# Substitution analysis of a nanobody against TBC-8

The target was the Rab GTPase-activating protein TBC-8 of Caenorhabditis elegans.

Target sequence: INTKEVRRMAWPYLLGLFEWNESPESRLEQFTSQYWQDIEEWRVLEAEVRRRDEEAFRAARARKAASPVREESCDVFEDPNEPTCSQHYDRENLITLFRANLHRIDKDVERCDRNLMFFSNKDNLESLRRVMYTYVRRNLEEGYTQGMCDLLAPLLVTFEDEALTLECFSLLMLRQRGKFPQRPGMSKCLLNLRSLIQVVDPQIYALISDIDYAQALSFAFRWFLLDFKRELSYECTYKVWEVIWAAQ

Starting nanobody, numbered sequentially along the chain: EVQLVESGGRLVRTGGSLRLSCAASGFRFDWNAMGWFRQAPGKEREVVAAISWNGDSTWYADSVKGRFTISRDNAKNTVYLQMNSLKPEDTAVYYCARDESYQEDLYTPSAYDYWGQGTQVTVSS

Computed backbone of the complex, before any changes:
């Protein structure tokens, strides 16, 4: 019995993609069709991002050719009252937003789990990149947060199906949104950890009790943000994730 | 892993020519600008040339303009520096580096996140 095959069957139900009484075959085909359609759509936007990168090169070159003394305070001296058309602003904002997100994704994908045999294959790294690009394209308001690739990678390794991975990842991210900055979920995790330390090790508690809890326990941010993914082997990570998902 | 491996540095006479190569691996080469830097003994590392992600745009330091040519072959994941009319002042360790600023800063070493180990170029009188 292949544990990986059991996980492929069970994880979509644990994450809530399918109801336990549901037969998924037509939906899986639908996900695949939509996924590749989404890819064709953002490839156009990616091409604009790469054009912006080339423009940035030329702008940097032009700045070097100009007087270097004036650039520290140089600003666009356009009239701030110039009207901003909603559609024009939205298009410009869209390209700028996607560019920043793509650059952050590229850095994280490049470094994601490179010691794992699965990701020594460049095609699998490109699969990871495509899935992440597609997710961010669907969720530009949220955008890319460092570490999302760490949550995505175990799903891709398990499913080896980009469309299914994307749909399951999207549901995983809904569960994780409470832990993002300015959300109470991370504070609650850290406060619960502090209370546990008070019970388990009063000497450590005494050392940290005068310090703001977020500062004192900052070492655990990654534990809770990534559900221990960087702290455990993949096999241990799978077991922890299954417990977390089943408890919901 | 990202790796950059320079080759081609050697001893040449004044007026000679030399071609440096930098083989890249472990990243998608055709998405990053690349730079060549050099460091002479007792001096700070300085940018010599830069080339955009697709090779369409280049920049050269004034000290090498007209003598050096940067190029890239994205199919081979390699960037080159062709050095002609070499002078003793060109003697340095030459470094290949990958831009991490997405072409916003071509000049500052801190804008580059990966560096090769360097290749020595020595120009004798």
């Amino acid at each position: 019995i292949n544990t990986k095959e059991v996980r492929r069957m069970a994880w979509p139900y644990l994450l809530g993609l399918f109801e336990w009484n549901e037969s998924p075959e037509s939906r899986l085909e639908q996900f695949t069709s939509q996924y590749w359609q989404d890819i064709e759509e953002w490839r156009v936007l990616e091409a604009e991002v790469r054009r912006r990168d080339e423009e940035a090169f030329r702008a940097a070159r032009a700045r070097k050719a100009a007087s270097p003394v004036r650039e520290e305070s140089c600003d666009v001296f356009e009239d701030p009252n110039e009207p901003t058309c909603s559609q024009h602003y939205d298009r410009e904002n869209l390209i700028t937003l996607f560019r920043a997100n793509l650059h952050r994704i590229d850095k994280d994908v490049e470094r994601c789990d490179r010691n794992l045999m699965f990701f020594s294959n460049k095609d699998n790294l490109e699969s990871l990149r495509r899935v992440m690009y597609t997710y961010v394209r669907r969720n530009l308001e949220e955008g890319y947060t460092q570490g999302m690739c760490d949550l995505l990678a175990p799903l891709l390794v398990t499913f080896e199906d980009e469309a299914l991975t994307l749909e399951c990842f999207s549901l995983l991210m809904l569960r994780q949104r409470g832990k993002f900055p300015q959300r109470p979920g991370m504070s609650k995790c850290l406060l619960n950890l502090r209370s546990l330390i008070q019970v388990v090790d009063p000497q450590i508690y005494a050392l940290i009790s005068d310090i703001d809890y977020a500062q004192a326990l900052s070492f655990a941010f990654r534990w809770f943000l990534l559900d221990f993914k960087r702290e455990l082997s993949y096999e241990c990570t799978y077991k922890v994730w299954e417990v977390i998902w089943a408890a919901q | 892993e990202v790796q950059l491996v320079e080759s081609g540095g050697r001893l040449v006479r004044t007026g000679g020519s030399l071609r440096l190569s930098c083989a890249a691996s472990g990243f998608r080469f055709d998405w990053n600008a690349m730079g060549w830097f050099r460091q002479a003994p007792g001096k700070e590392r300085e940018v010599v040339a830069a080339i955009s992600w697709n090779g369409d745009s280049t920049w050269y330091a004034d000290s090498v303009k007209g003598r050096f040519t940067i190029s890239r072959d994205n199919a081979k994941n390699t960037v080159y520096l062709q050095m002609n009319s070499l002078k003793p002042e060109d003697t340095a360790v030459y470094y290949c580096a990958r831009d991490e600023s997405y072409q916003e800063d071509l000049y500052t070493p801190s804008a580059y996140d990966y560096w090769g180990q360097g290749t020595q170029v020595t120009v004798s009188s």

All structures and binding changes were computed by a structure prediction model, and none was measured.

## 1. L106G

The bottom line on L106G was far poorer predicted binding than for the starting design, which remained the incumbent. In the binder's CDR3, L106 had rested against target F57 and A60, both on a helix. With glycine, the complex could not be modelled reliably. Glycine removes the hydrophobic side chain and loosens the backbone, so the loop probably needed nonpolar bulk to cover this patch.

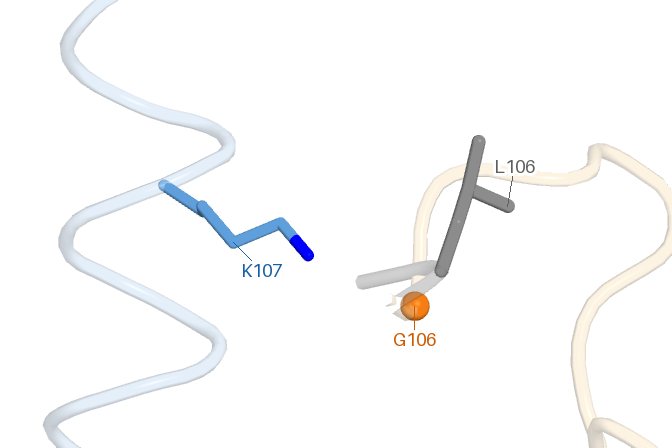
L106G with target K107, the previous binder overlaid on the new pose (old side chain gray, new orange, target residues blue). Dashes in these pictures mark polar contacts in a single prediction; a bond that most other predictions lack is treated as absent in the text.

## 2. W31M

Our model suggested that W31M severely hindered recognition of the target. The CDR1 tryptophan had lain against target R50, D106, R129 and Y133, whereas the methionine variant had no dependable placement. A broad, rigid indole can stack with arginine and tyrosine side chains, and a slender, flexible methionine was presumably a poor replacement despite being hydrophobic.

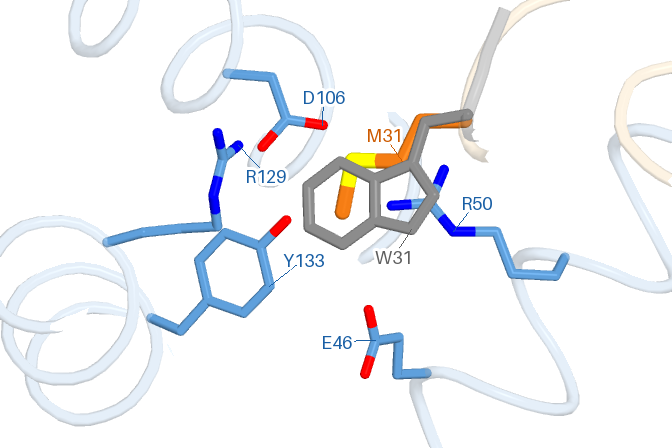
W31M with target E46, R50, D106, R129 and Y133.

## 3. S52G

For S52G, the predicted binding verdict was strongly unfavorable. In CDR2, S52 had hydrogen-bonded to target E54 while touching target F57. Its replacement left the binding mode uncertain. Loss of the hydroxyl that engaged the carboxylate was a plausible cause, although added loop flexibility may also have contributed.

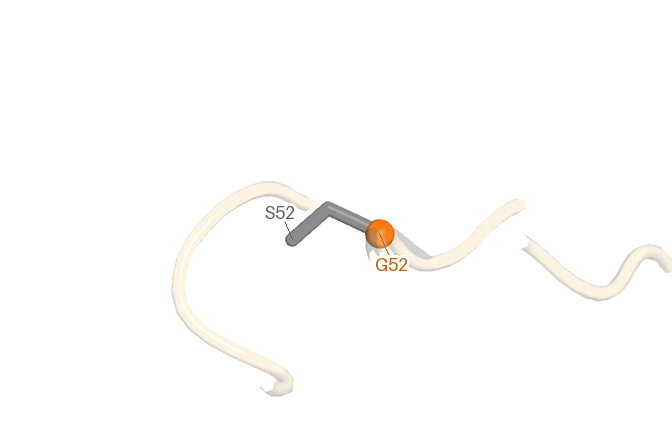
S52G, with the previous binder overlaid on the new pose.

## 4. L106F

In the case of L106F, modelled binding was essentially unaffected, and the incumbent was retained. Phenylalanine kept leucine's contacts with target F57 and A60 and also reached target R61. Elsewhere, binder R28 switched its salt bridge from target E126 to D106, and binder S57 lost a backbone hydrogen bond to target E54. The patch apparently accepted a larger hydrophobic group without rewarding it.

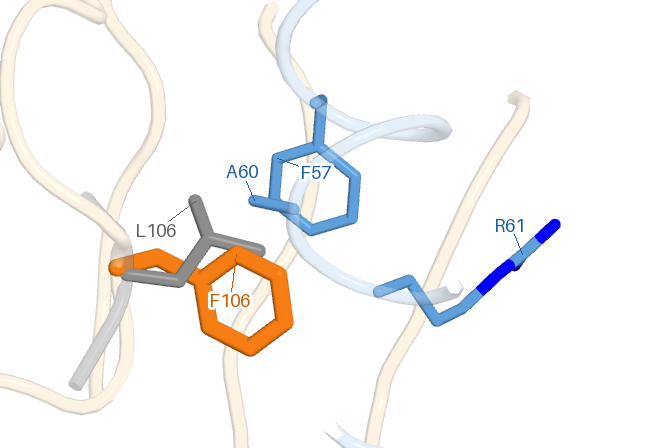
L106F with target F57, A60 and R61.

## 5. L106I

Compared with the incumbent, L106I was predicted to enhance affinity for the target, and it was carried forward. Isoleucine still packed against target F57 but no longer against A60. New contacts formed between binder A33 and target F57, and between binder E104 and target A56. Given the glycine and phenylalanine results, the position seemed to need a hydrophobic side chain whose shape mattered more than its reach. The β-branched isomer may have let neighboring residues settle against the helix.

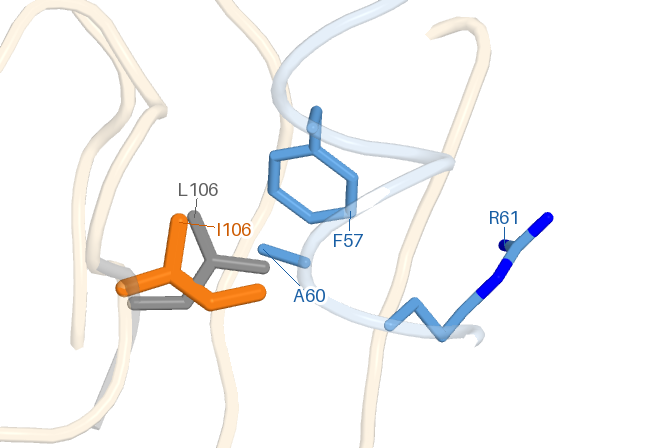
L106I with target F57, A60 and R61.

## 6. I51Y

For the I51Y variant, computed affinity declined sharply from that of the new incumbent. This CDR2 isoleucine had only grazed target F57, and the variant gave no trustworthy complex, so direct contacts did not explain the loss. The residue usually points into the body of a nanobody, where tyrosine might have displaced the adjacent binder residues A50 and S52, both in contact with target F57.

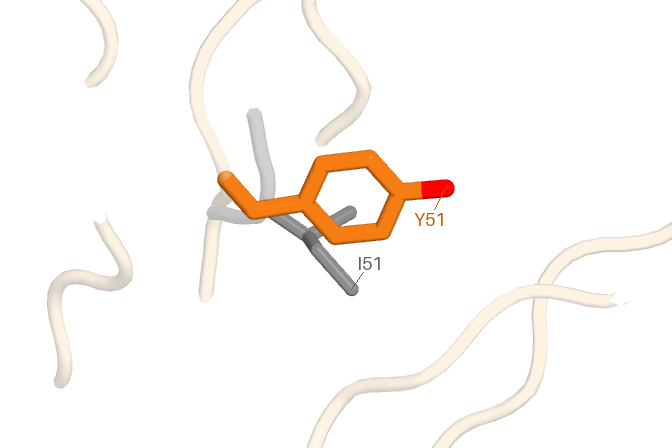
I51Y, with the previous binder superimposed on the new pose.

## 7. Y107N

The net result of Y107N was much poorer predicted binding. In CDR3, Y107 had hydrogen-bonded to the backbone of target A60 and leaned on target A60 and K64. The model could not place the asparagine variant with confidence. Asparagine can form hydrogen bonds too, but it probably lacked both the length to reach that backbone and the flat surface to cover the lysine's aliphatic stem.

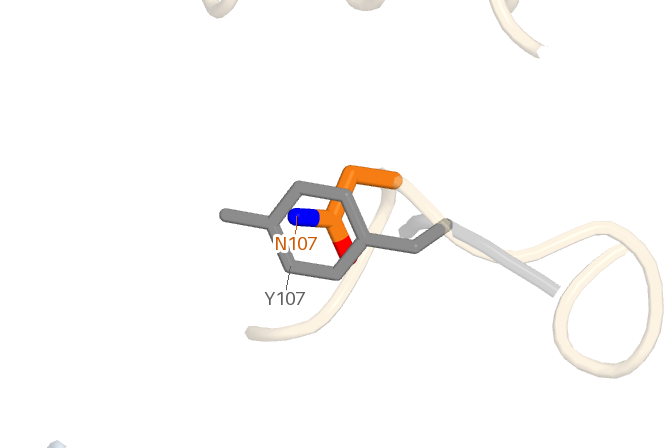
Y107N, with the previous binder overlaid on the new pose.

## 8. Q103G

Our model suggested that Q103G enhanced recognition of the target, and Q103G/L106I became the incumbent. The CDR3 glutamine had contacted target D53, A56 and F57, with hydrogen bonds to the backbone of D53 and F57. Glycine only skimmed these residues and target A60.

Nearby, the backbone of binder E100 gained a hydrogen bond to target K107, while binder Y102 gained packing against target D53 and lost its bond to the backbone of target H103. A smaller, more flexible residue may have allowed the rest of the loop to seat better, outweighing glutamine's own contacts.

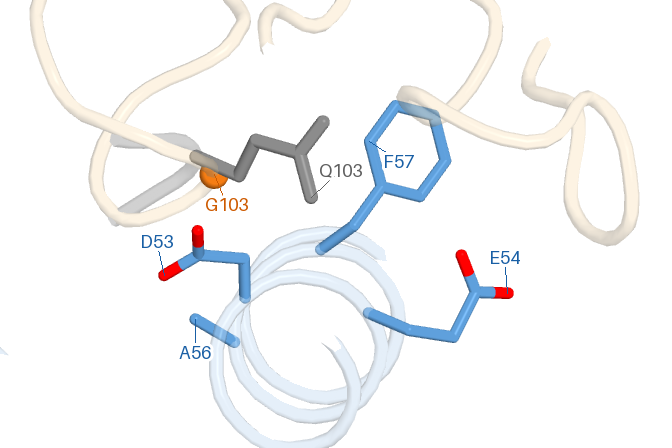
Q103G with target D53, E54, A56 and F57.

## 9. N54R

For N54R, the modelled binding verdict was unfavorable. Like the asparagine it replaced in CDR2, arginine made only marginal contact with target E54, and no salt bridge formed despite their opposite charges. Binder F27 gained contacts with target K122, L125 and E126, but binder R28, E104 and Y107 lost interactions with target E126, A56 and R61, respectively. The long side chain may have shifted the binder without anchoring it.

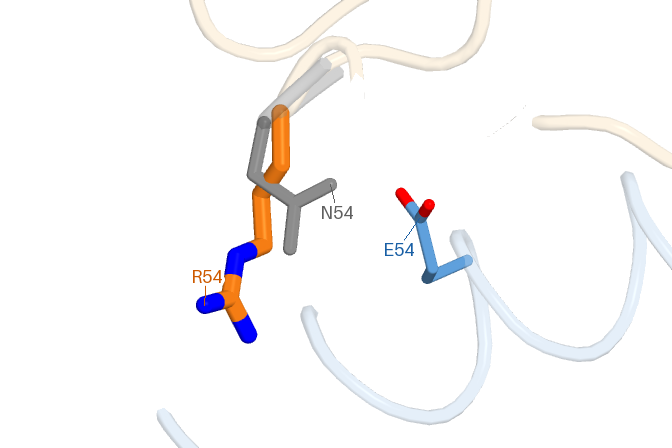
N54R with target E54.

## 10. I51W

With I51W, predicted binding suffered greatly. The isoleucine's glancing contact with target F57 again offered little explanation, and no reliable complex emerged. That tyrosine and tryptophan fared alike supported the inference that a large aromatic residue here distorts the base of CDR2.

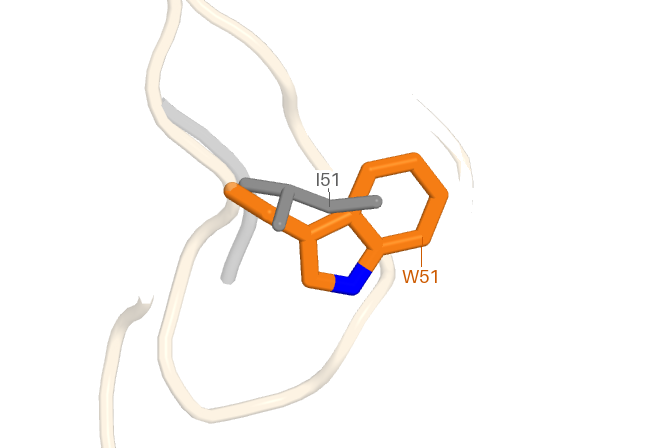
I51W, with the previous binder superimposed on the new pose.

## 11. N54S

Relative to the incumbent, N54S was predicted to enhance affinity slightly, and it joined the retained substitutions. Serine formed a hydrogen bond to target E54, which asparagine had hardly engaged. Binder D30 also gained a salt bridge and a backbone hydrogen bond with target R50, while binder R28 and Y114 lost interactions with target E126 and R111, respectively. A short hydroxyl side chain seemed to fit beside the carboxylate better than asparagine or arginine, with the losses perhaps limiting the benefit.

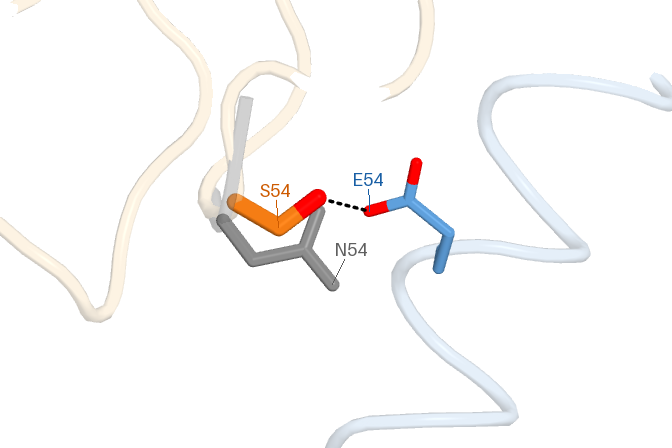
N54S with target E54.

## 12. R98K

For the R98K variant, computed affinity held roughly steady, and the incumbent kept its arginine. Both residues formed a salt bridge from CDR3 to target E110, suggesting that positive charge mattered more than the group carrying it. Binder E100 lost its salt bridge to target K107, and binder E1 came into contact with target D113 and R114, with no evident net effect.

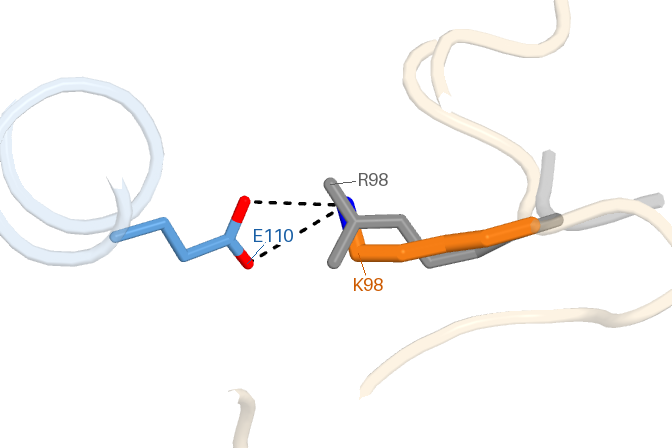
R98K with target E110.

## 13. W53D

The bottom line on W53D was little change in predicted binding, and it was not adopted. The CDR2 tryptophan had lain along target R50 and hydrogen-bonded to its backbone. Aspartate instead formed a salt bridge with that arginine, but sat near the like charges of target D53 and E54. Binder D30 also lost its own bridge to target R50, so the electrostatic gains and costs may have cancelled.

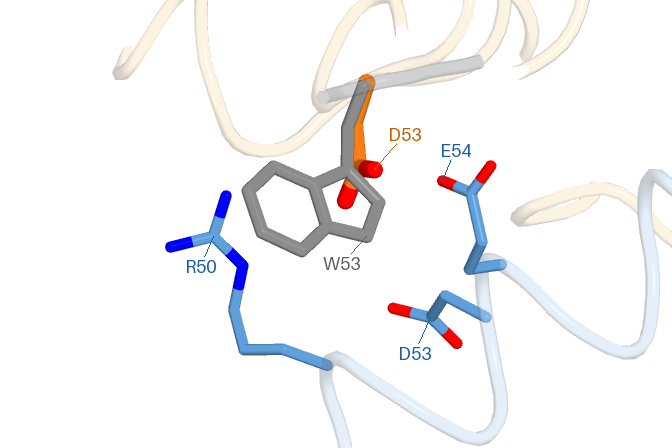
W53D with target R50, D53 and E54.

## 14. W53L

Our model suggested that W53L did not appreciably affect recognition of the target, and the incumbent stood. Leucine gave up tryptophan's hydrogen bond but packed against target R50, D53 and E54. Among other shifts, binder S57 lost its hydrogen bonds to target E54, while the backbone of binder S54 gained one. Together with the aspartate result, this implied that binder position 53 could engage target R50 in several comparable ways.

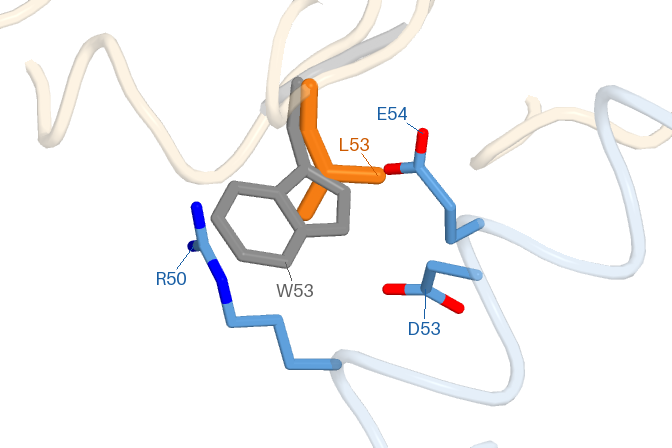
W53L with target R50, D53 and E54.

## Final design and target preferences

The best design overall was N54S/Q103G/L106I, which had a confidently modelled interface and was predicted to bind far better than the starting nanobody.

Final sequence: EVQLVESGGRLVRTGGSLRLSCAASGFRFDWNAMGWFRQAPGKEREVVAAISWSGDSTWYADSVKGRFTISRDNAKNTVYLQMNSLKPEDTAVYYCARDESYGEDIYTPSAYDYWGQGTQVTVSS

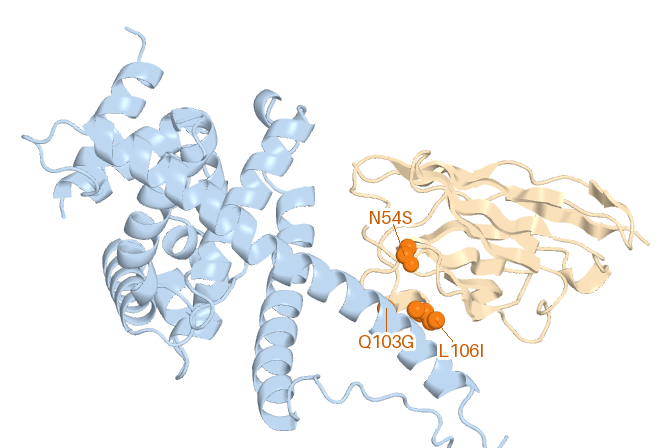
The final complex, with the target pale blue, the binder pale orange and the N54S/Q103G/L106I substitutions as orange spheres.

The predictions favored a binder that covered the helical surface around target F57, A60 and K64 with a hydrophobic residue at binder position 106, best of those tried being isoleucine, and tyrosine at 107. They also favored tryptophan at binder position 31 against target R50, serines at 52 and 54 to hydrogen-bond with target E54, and glycine over glutamine at 103. Either arginine or lysine at binder position 98 paired with target E110, and position 53 accepted aromatic, aliphatic or acidic side chains.

In the binder, the predictions argued against glycine at 52 or 106, methionine at 31, asparagine at 107, arginine at 54, and large aromatic residues in place of I51.